Designing a minibinder against a halobacterial PD(D/E)XK endonuclease domain

The target is a PD(D/E)XK endonuclease domain-containing protein from Halobacteria, and the sequence used here may be just one domain of it.

Target sequence: MKVGLSVSVPFGDSDRYDLLVDDYETLYRVQCKTGSWVNGSIRFNLYSSTVEESGRVDTDYTPDEIDAYAVYSPKTEHVYWVPIGDTGNGEMRLRVEDPHPKAPKSRINWAEEYRLTEQII

The binder is a 63-residue miniprotein with this starting sequence: MPKAIREFVIEDEGEKYLFLVFETKDPDYYAVLALRRYGRAAARRVPKEREERGYREMIEELR

The predicted pose of the binder on its target:
Amino acid sequence: MKVGLSVSVPFGDSDRYDLLVDDYETLYRVQCKTGSWVNGSIRFNLYSSTVEESGRVDTDYTPDEIDAYAVYSPKTEHVYWVPIGDTGNGEMRLRVEDPHPKAPKSRINWAEEYRLTEQII
Amino acid sequence: MPKAIREFVIEDEGEKYLFLVFETKDPDYYAVLALRRYGRAAARRVPKEREERGYREMIEELR
């Protein structure tokens, strides 16, 4: 039984994932995203954009196409692994800084829960 | 999914490249992911004895 990671890139341009990642139990089709910094959170889009003669076209990623996002944040200098099943529509935000004390209480997607690296002791 | 054993940034000509390093079953190699802005990424196996050369080659790939 192998332990570790095997990675590759797709050859053709019809696949909507950037990387194949195989941990020898599960093969993941991975879309790589760069998150922007918005009010203490990392924001990234759940779609791709193309420019056609008719204008910009946004196409959602689906579970048939990818298994997870690898989200790079230049602000935090970390990568976050977000399974597509944890995402909603349009965009997702990963909270880094504590919310404003008077902010409405709601479910929070904490960035730390999605880190791809072990915490430093 | 296994966790990376190292995570670091290399800056080259004003661009930041984030690297994730993973163990493999081959004791002589790491598995390495490199990410930069705009969703660009590269992946390869890198010999441990020459890991820095591998990182530079990945930067050239992503340039």
């Amino acid at each position: 039984m192998k332990v570790g990671l095997s990675v590759s890139v797709p050859f053709g341009d019809s696949d909507r994932y950037d990387l194949l990642v195989d941990d020898y139990e599960t093969l993941y089709r991975v879309q790589c995203k760069t998150g922007s910094w918005v009010n203490g959170s990392i924001r990234f889009n759940l779609y791709s954009s193309t420019v056609e003669e008719s204008g910009r076209v946004d196409t959602d990623y689906t579970p048939d196409e990818i298994d997870a996002y690898a989200v790079y944040s230049p602000k935090t200098e970390h990568v976050y692994w977000v399974p597509i099943g944890d995402t909603g529509n349009g965009e997702m935000r990963l909270r880094v800084e504590d919310p404003h004390p008077k902010a409405p209480k709601s479910r929070i997607n904490w960035a730390e829960e999605y880190r791809l690296t072990e915490q430093i002791i | 999914m296994p966790k990376a054993i190292r995570e670091f940034v290399i800056e080259d000509e004003g661009e930041k490249y984030l690297f994730l390093v993973f163990e493999t079953k081959d004791p002589d190699y790491y598995a390495v992911l490199a990410l930069r802005r705009y969703g660009r990424a590269a992946a390869r196996r890198v010999p441990k004895e020459r890991e820095e050369r591998g990182y530079r080659e990945m930067i050239e790939e992503l340039r």

The site is a set of target strands and their neighboring loops. It includes the hydrophobic Leu5, Val7, Cys32, Tyr72 and Val79, the polar Thr34, Glu77 and His78, and a loop running from Arg115 to Glu118. The binder meets this surface with its N-terminal loop and four strands. Each trial makes one edit to the current lead, the best design up to that point. All structures are computed, as is every verdict on whether an edit strengthens, weakens or preserves binding; nothing here is measured.

1. With A42I, in the binder's fourth strand, the complex is likely looser than with the current lead, the starting design. Ala42 has no lasting contact with the target, and the isoleucine variant cannot be docked with confidence. No lost contact accounts for this, though a larger, branched side chain may disturb the binder's own packing.

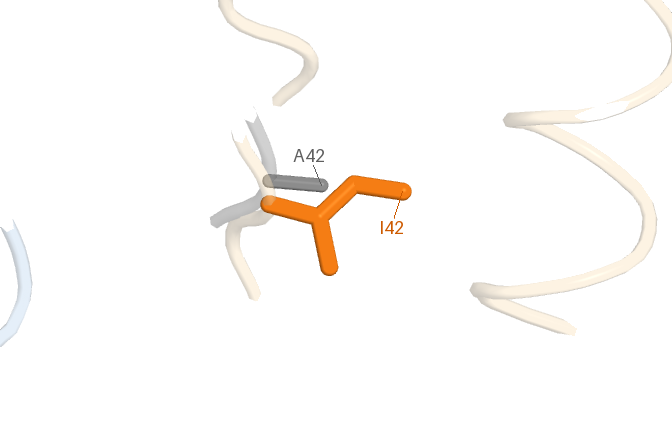
The A42I edit, with the old side chain in gray and the new one in orange; target residues, blue in these close-ups, are too distant to be drawn here. In every panel, a dashed line is a polar contact in that particular model; some don't hold up in repeat predictions, and the text doesn't count them.

2. One would expect the R45Q variant, also altered in the fourth strand, to bind much more tightly than the current lead. Arg45 makes no consistent contact, whereas Gln45 hydrogen-bonds to the backbone of the target's Val7. A shorter, neutral side chain ending in an amide seems well suited to the exposed backbone of this target strand. R45Q is carried forward into the new lead.

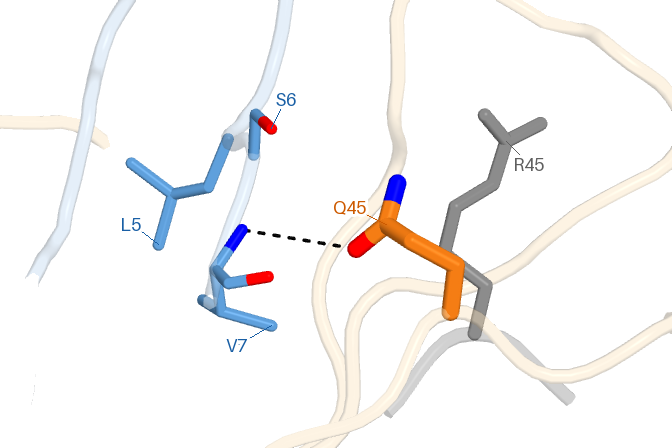
The R45Q edit with target residues Leu5, Ser6 and Val7.

3. L33Q, in the third strand, is predicted to be strongly detrimental to binding. Leu33 rests against the target's Val7 and Leu19, and with glutamine no reliable binding mode emerges. The likely problem is that an amide buried among aliphatic side chains gives up its water without finding hydrogen-bond partners.

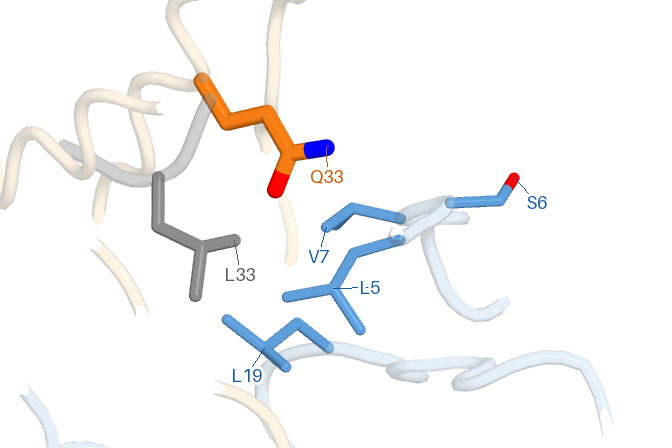
The L33Q edit with target residues Leu5, Ser6, Val7 and Leu19.

4. For the binder carrying E7A, in the first strand, the modelled association is heavily disfavored relative to the current lead. Glu7 lies against the target's His78 and Thr117, hydrogen-bonds to both, and also bonds to the backbone of Val79. Alanine's methyl group can supply none of these side-chain bonds, which probably explains why the variant's placement on the target becomes uncertain.

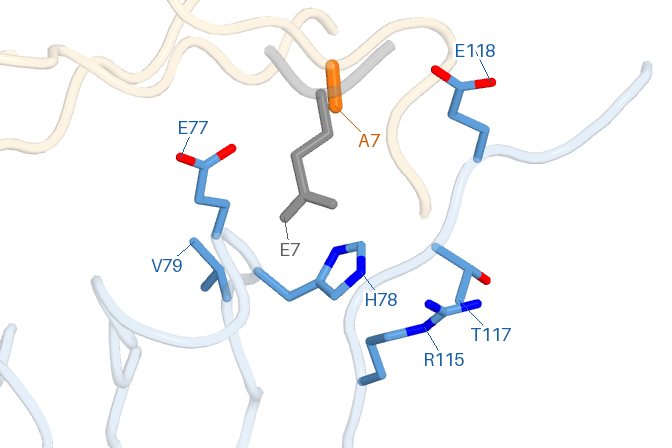
The E7A edit with target residues including His78, Val79 and Thr117.

5. The binder bearing R36Y, in the third strand, is predicted to perform like the current lead. Arg36 only grazes the target's Thr34 and Tyr72. Tyr36 hydrogen-bonds to Thr34 through its backbone, and the binder's Gln45 picks up a bond to the target's Ser6, with no evident net gain. A backbone bond needs no particular side chain, which may explain the tolerance here. The lead is unchanged.

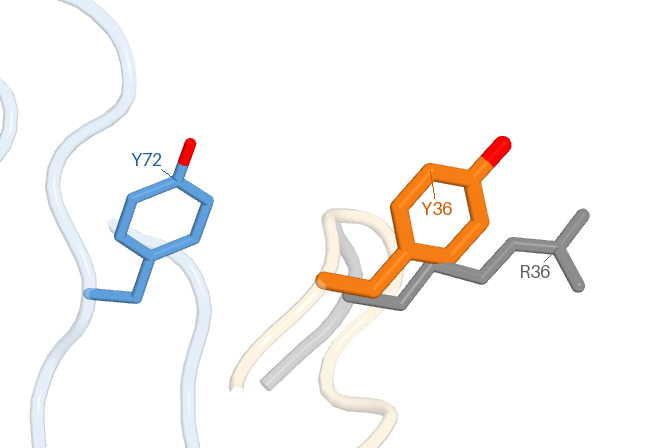
The R36Y edit with the target's Tyr72.

6. G39R, in the loop between the third and fourth strands, makes predicted binding much weaker. Gly39 sits at the fringe of the target's Asp18, Cys32 and Thr34. Arginine might in principle pair with the aspartate, but the variant has no convincing bound arrangement. The loop may need backbone angles that favor glycine, or there may be no room for a long side chain.

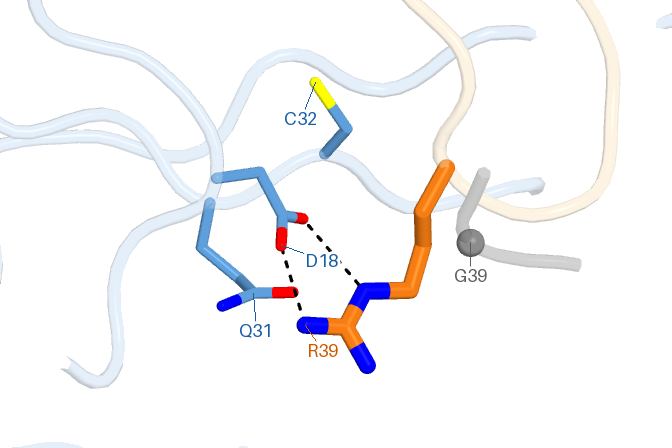
The G39R edit with target residues Asp18, Gln31 and Cys32.

7. With Q45S, in the fourth strand, the complex is likely far looser than with the current lead. The hydrogen bond from Gln45 to the backbone of the target's Val7 disappears, and Ser45 finds no stable partner. The binder's Ala31 also loses its packing on Val7. Polarity alone appears insufficient: serine is probably too short, while the longer, charged arginine also failed to hold this contact.

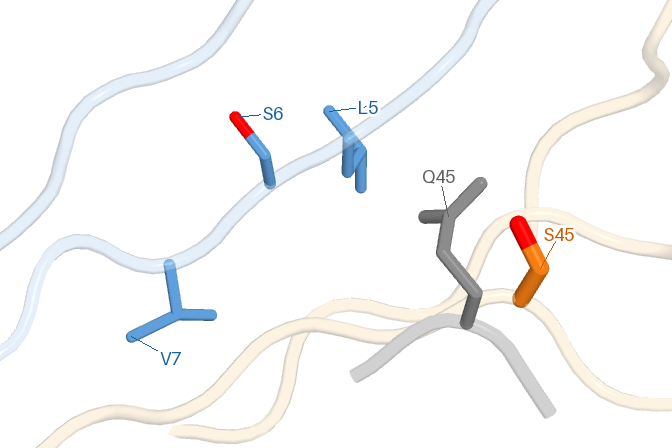
The Q45S edit with target residues Leu5, Ser6 and Val7.

8. One would expect the E7Y variant to bind far more weakly than the current lead. In this first-strand position Glu7 bonds to the target's His78, Thr117 and Val79 backbone, whereas with tyrosine the complex cannot be modelled reliably. Tyrosine can form hydrogen bonds, but its bulky, rigid ring probably cannot put the hydroxyl where glutamate puts its oxygens.

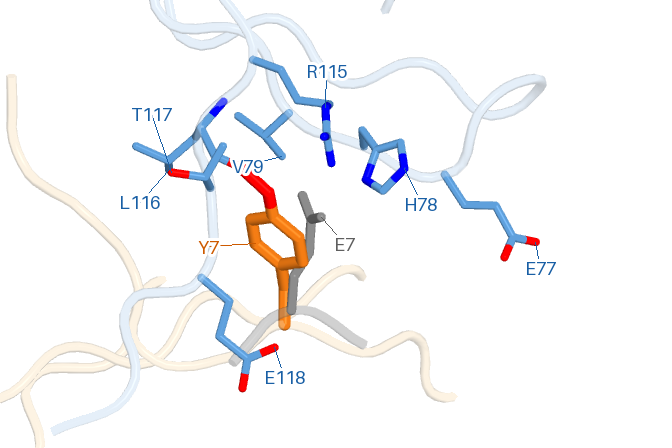
The E7Y edit with target residues including His78, Val79 and Thr117.

9. F22V, in the second strand, is computed to be detrimental to binding. Phe22 packs against the target's Leu5, while the smaller Val22 merely brushes Asp23, and the binder shifts on the target. Its Met1 leaves the target's Leu5 and Val21, and its Pro2 moves from Leu5 to Tyr28, Trp81 and Leu116. The phenyl ring seems both to cover Leu5 and to help keep the binder's N-terminus in place.

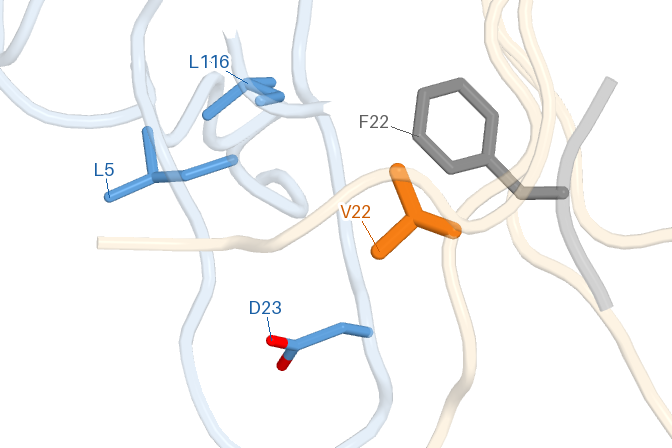
The F22V edit with target residues Leu5, Asp23 and Leu116.

10. For the binder carrying A4V, in the N-terminal loop, the predicted association is strongly disfavored relative to the current lead. Ala4 forms a backbone-to-backbone hydrogen bond with the target's Leu116, and the valine variant settles into no trustworthy position. Valine has the same backbone groups, so the likely cause is its branched side chain, which could prevent the two chains from approaching closely.

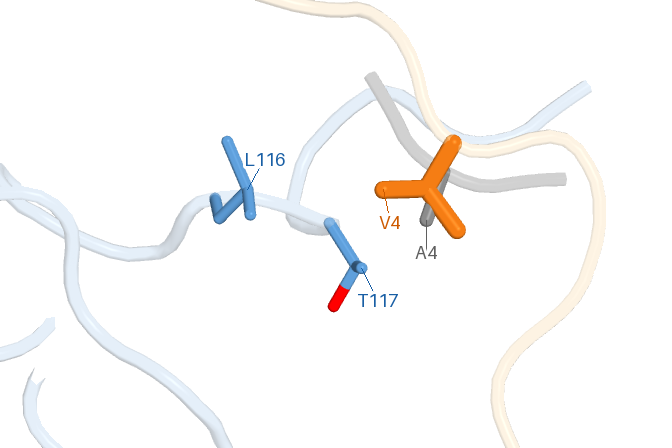
The A4V edit with target residues Leu116 and Thr117.

11. The binder bearing P2I, also in the N-terminal loop, is expected to underperform the current lead. Pro2 lies against the target's Gly4, Leu5 and Asp23. Ile2 keeps Leu5 and reaches Tyr28, Trp81 and Leu116, but the binder's Met1 loses its hold on Leu5, Val21 and Trp81. Isoleucine apparently competes for the patch that methionine fills, whereas the rigid proline may steer methionine into it. New hydrophobic contacts need not help when they displace existing ones.

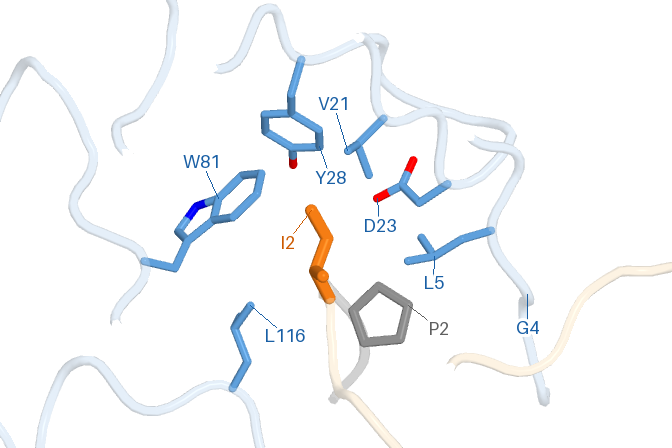
The P2I edit with target residues including Leu5, Asp23, Tyr28, Trp81 and Leu116.

12. L20Y, in the second strand, makes computed binding much weaker. Leu20 sits against the target's Val79, and the tyrosine variant yields no dependable model of the complex. The space that suits leucine may be too tight for an aromatic ring, or too nonpolar for its hydroxyl.

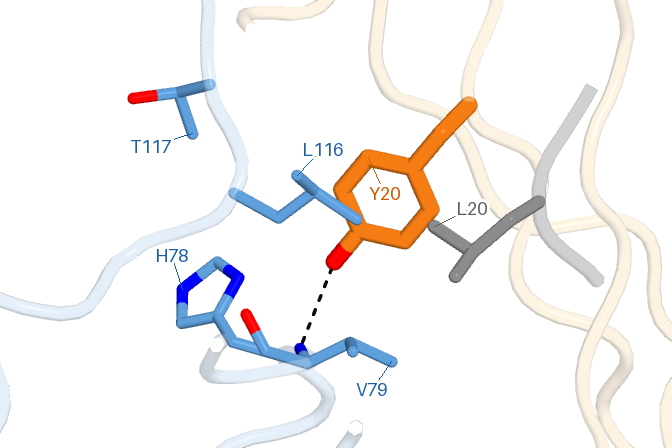
The L20Y edit with target residues His78, Val79, Leu116 and Thr117.

13. With E7S, in the first strand, the complex is likely much looser than with the current lead. The bonds from Glu7 to the target's His78, Thr117 and Val79 backbone give way to a backbone hydrogen bond from Ser7 to Glu118. The binder's N-terminus also rearranges: Met1 loses the target's Leu5 and Val21, and Pro2 trades Asp23 for Trp81. Serine seems too short to reach glutamate's partners, so this position probably needs length as well as polarity.

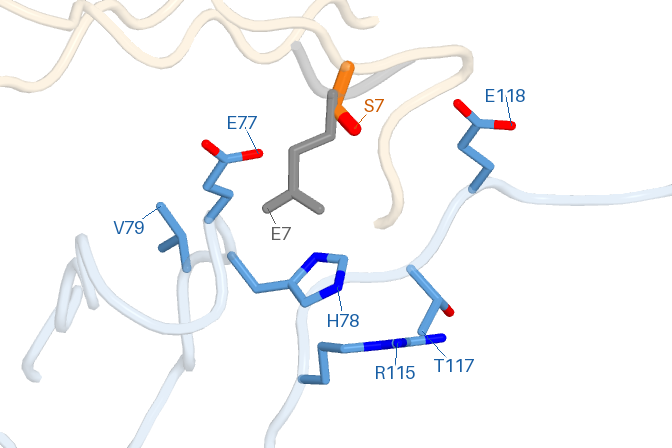
The E7S edit with target residues including His78, Val79, Thr117 and Glu118.

14. One would expect the L35F variant, altered in the third strand, to bind more tightly than the current lead. Leu35 packs against the target's Cys32, Tyr72 and Val79. Phe35 keeps these contacts and extends to Ala70, while the binder's Leu20 gains contact with the target's Leu116. The larger ring appears to fill a hydrophobic hollow that leucine leaves partly empty. L35F joins R45Q in the new lead.

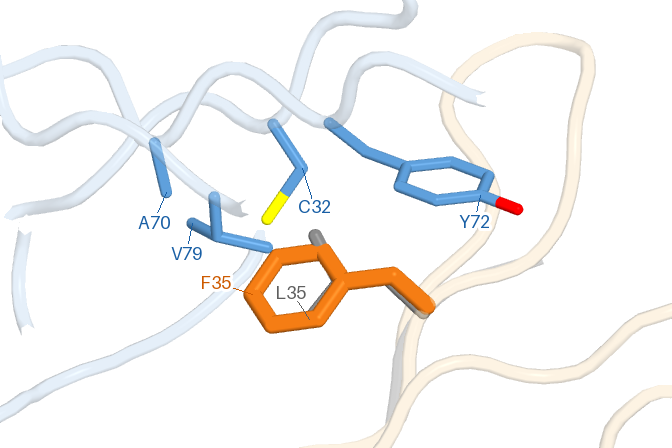
The L35F edit with target residues Cys32, Ala70, Tyr72 and Val79.

15. R37Q, at the end of the third strand, is predicted to be neutral for binding. Arg37 and Gln37 alike make only glancing contact with the target's Thr34 and Tyr72. The positive charge at this peripheral position seems to contribute little, and the lead keeps its arginine.

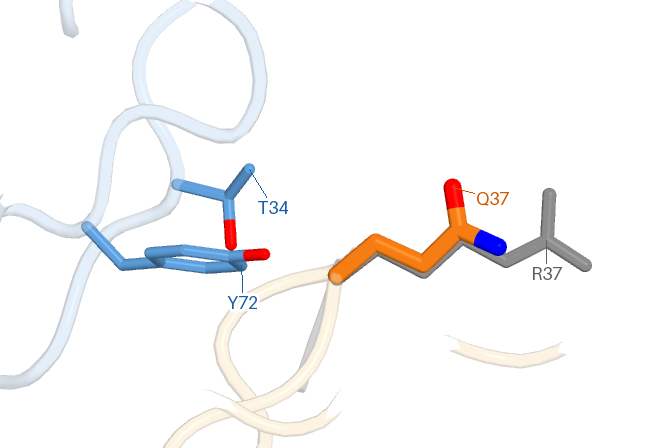
The R37Q edit with target residues Thr34 and Tyr72.

16. For the binder carrying F35Y, in the third strand, the computed association is greatly disfavored relative to the current lead. Tyr35 still touches the target's Cys32, Tyr72 and Val79, but loses the contact Phe35 makes with Ala70. Hydrogen bonds vanish elsewhere too, from the binder's Met1, Arg36 and Gln45 to the target's Asp23, Thr34 and Val7, respectively. A hollow that accepts leucine and prefers phenylalanine probably has neither room nor a partner for the added hydroxyl, which may push the binder out of alignment.

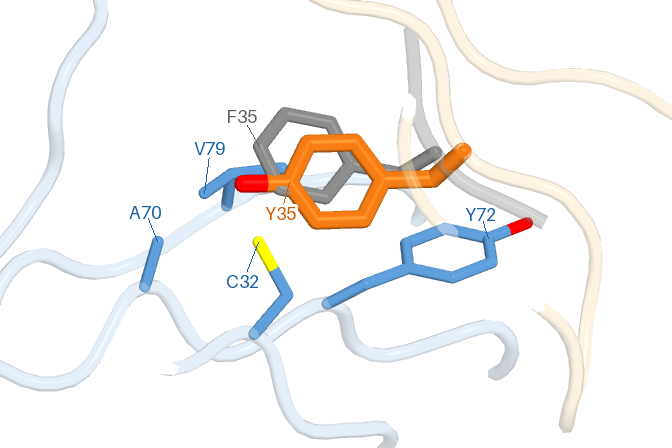
The F35Y edit with target residues Cys32, Ala70, Tyr72 and Val79.

17. The binder bearing E7Q, in the first strand, is expected to perform about as well as the current lead. Like Glu7, Gln7 hydrogen-bonds to the target's His78 and packs on Thr117; it also bonds to Thr117, and to the backbone of Glu77 instead of Val79. Elsewhere, the binder's Met1 loses its bond to the target's Asp23, and its Val9 and Phe35 lose contact with Glu77 and Cys32, respectively, at no apparent net cost. Set beside alanine, serine and tyrosine, this suggests that reach, shape and hydrogen bonding matter more here than negative charge. The lead retains Glu7.

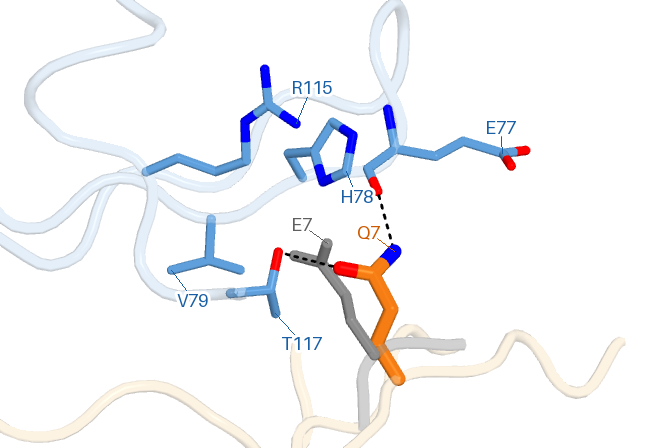
The E7Q edit with target residues including Glu77, His78, Val79 and Thr117.

18. R44Q, in the fourth strand, leaves predicted binding essentially unchanged. Both Arg44 and Gln44 only skim the target's Val7. Neighboring side chains in a strand point to opposite faces, which may be why the substitution that matters at position 45 does so little here. The edit is not kept.

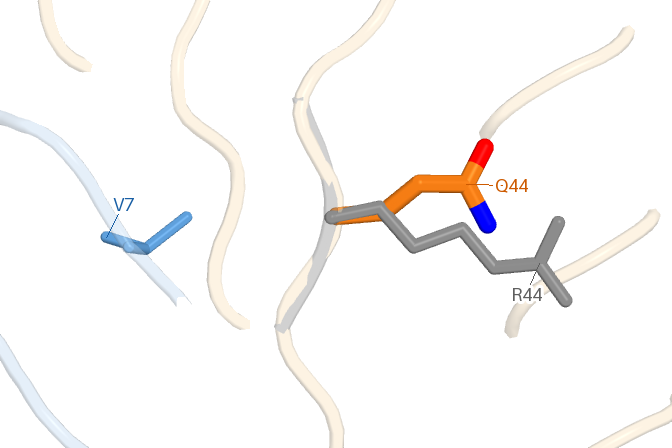
The R44Q edit with the target's Val7.

The best design overall is the starting binder with R45Q and L35F. It is predicted to bind far better than the start, and its interface is modelled with confidence.

Final sequence: MPKAIREFVIEDEGEKYLFLVFETKDPDYYAVLAFRRYGRAAARQVPKEREERGYREMIEELR

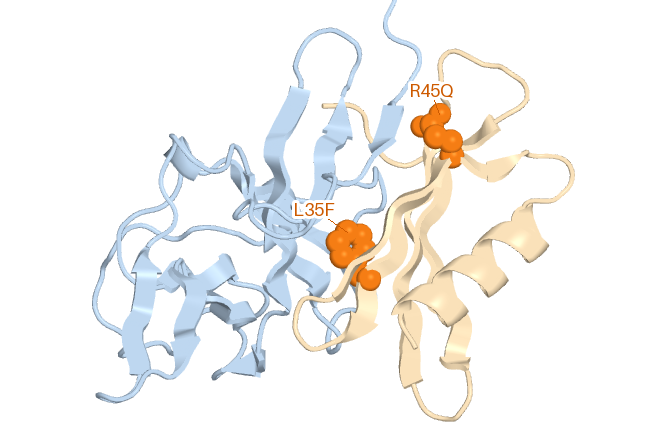
The final complex, with the target in pale blue, the binder in pale orange and the side chains changed by L35F and R45Q as orange spheres.

The predictions favor a binder that covers this target's hydrophobic patches with closely fitted, nonpolar side chains. Binder position 35 does best with phenylalanine, set against the target's Cys32, Ala70, Tyr72 and Val79. The binder's Leu33 serves the target's Val7, its Leu20 serves Val79 and Leu116, and its Phe22 serves Leu5. At the binder's N-terminus, the favored arrangement has Met1 on the target's Leu5, Val21, Trp81 and Leu116, with proline next in the chain.

The favored polar contacts come from side chains of the right length: glutamine at binder position 45 for the backbone of the target's Val7, and glutamate or glutamine at position 7 for His78 and Thr117. Small residues are preferred at binder positions 4 and 39, where the backbone bonds to the target's Leu116 and Thr34, respectively, and alanine is preferred to isoleucine at 42. Positions 36, 37 and 44 tolerate the replacements tried for their arginines, without predicted benefit.

On the binder, the predictions argue against polar groups at the hydrophobic positions 20, 33 and 35, against shortening the side chains at 7, 22 and 45, and against added bulk at 2, 4, 7, 39 and 42.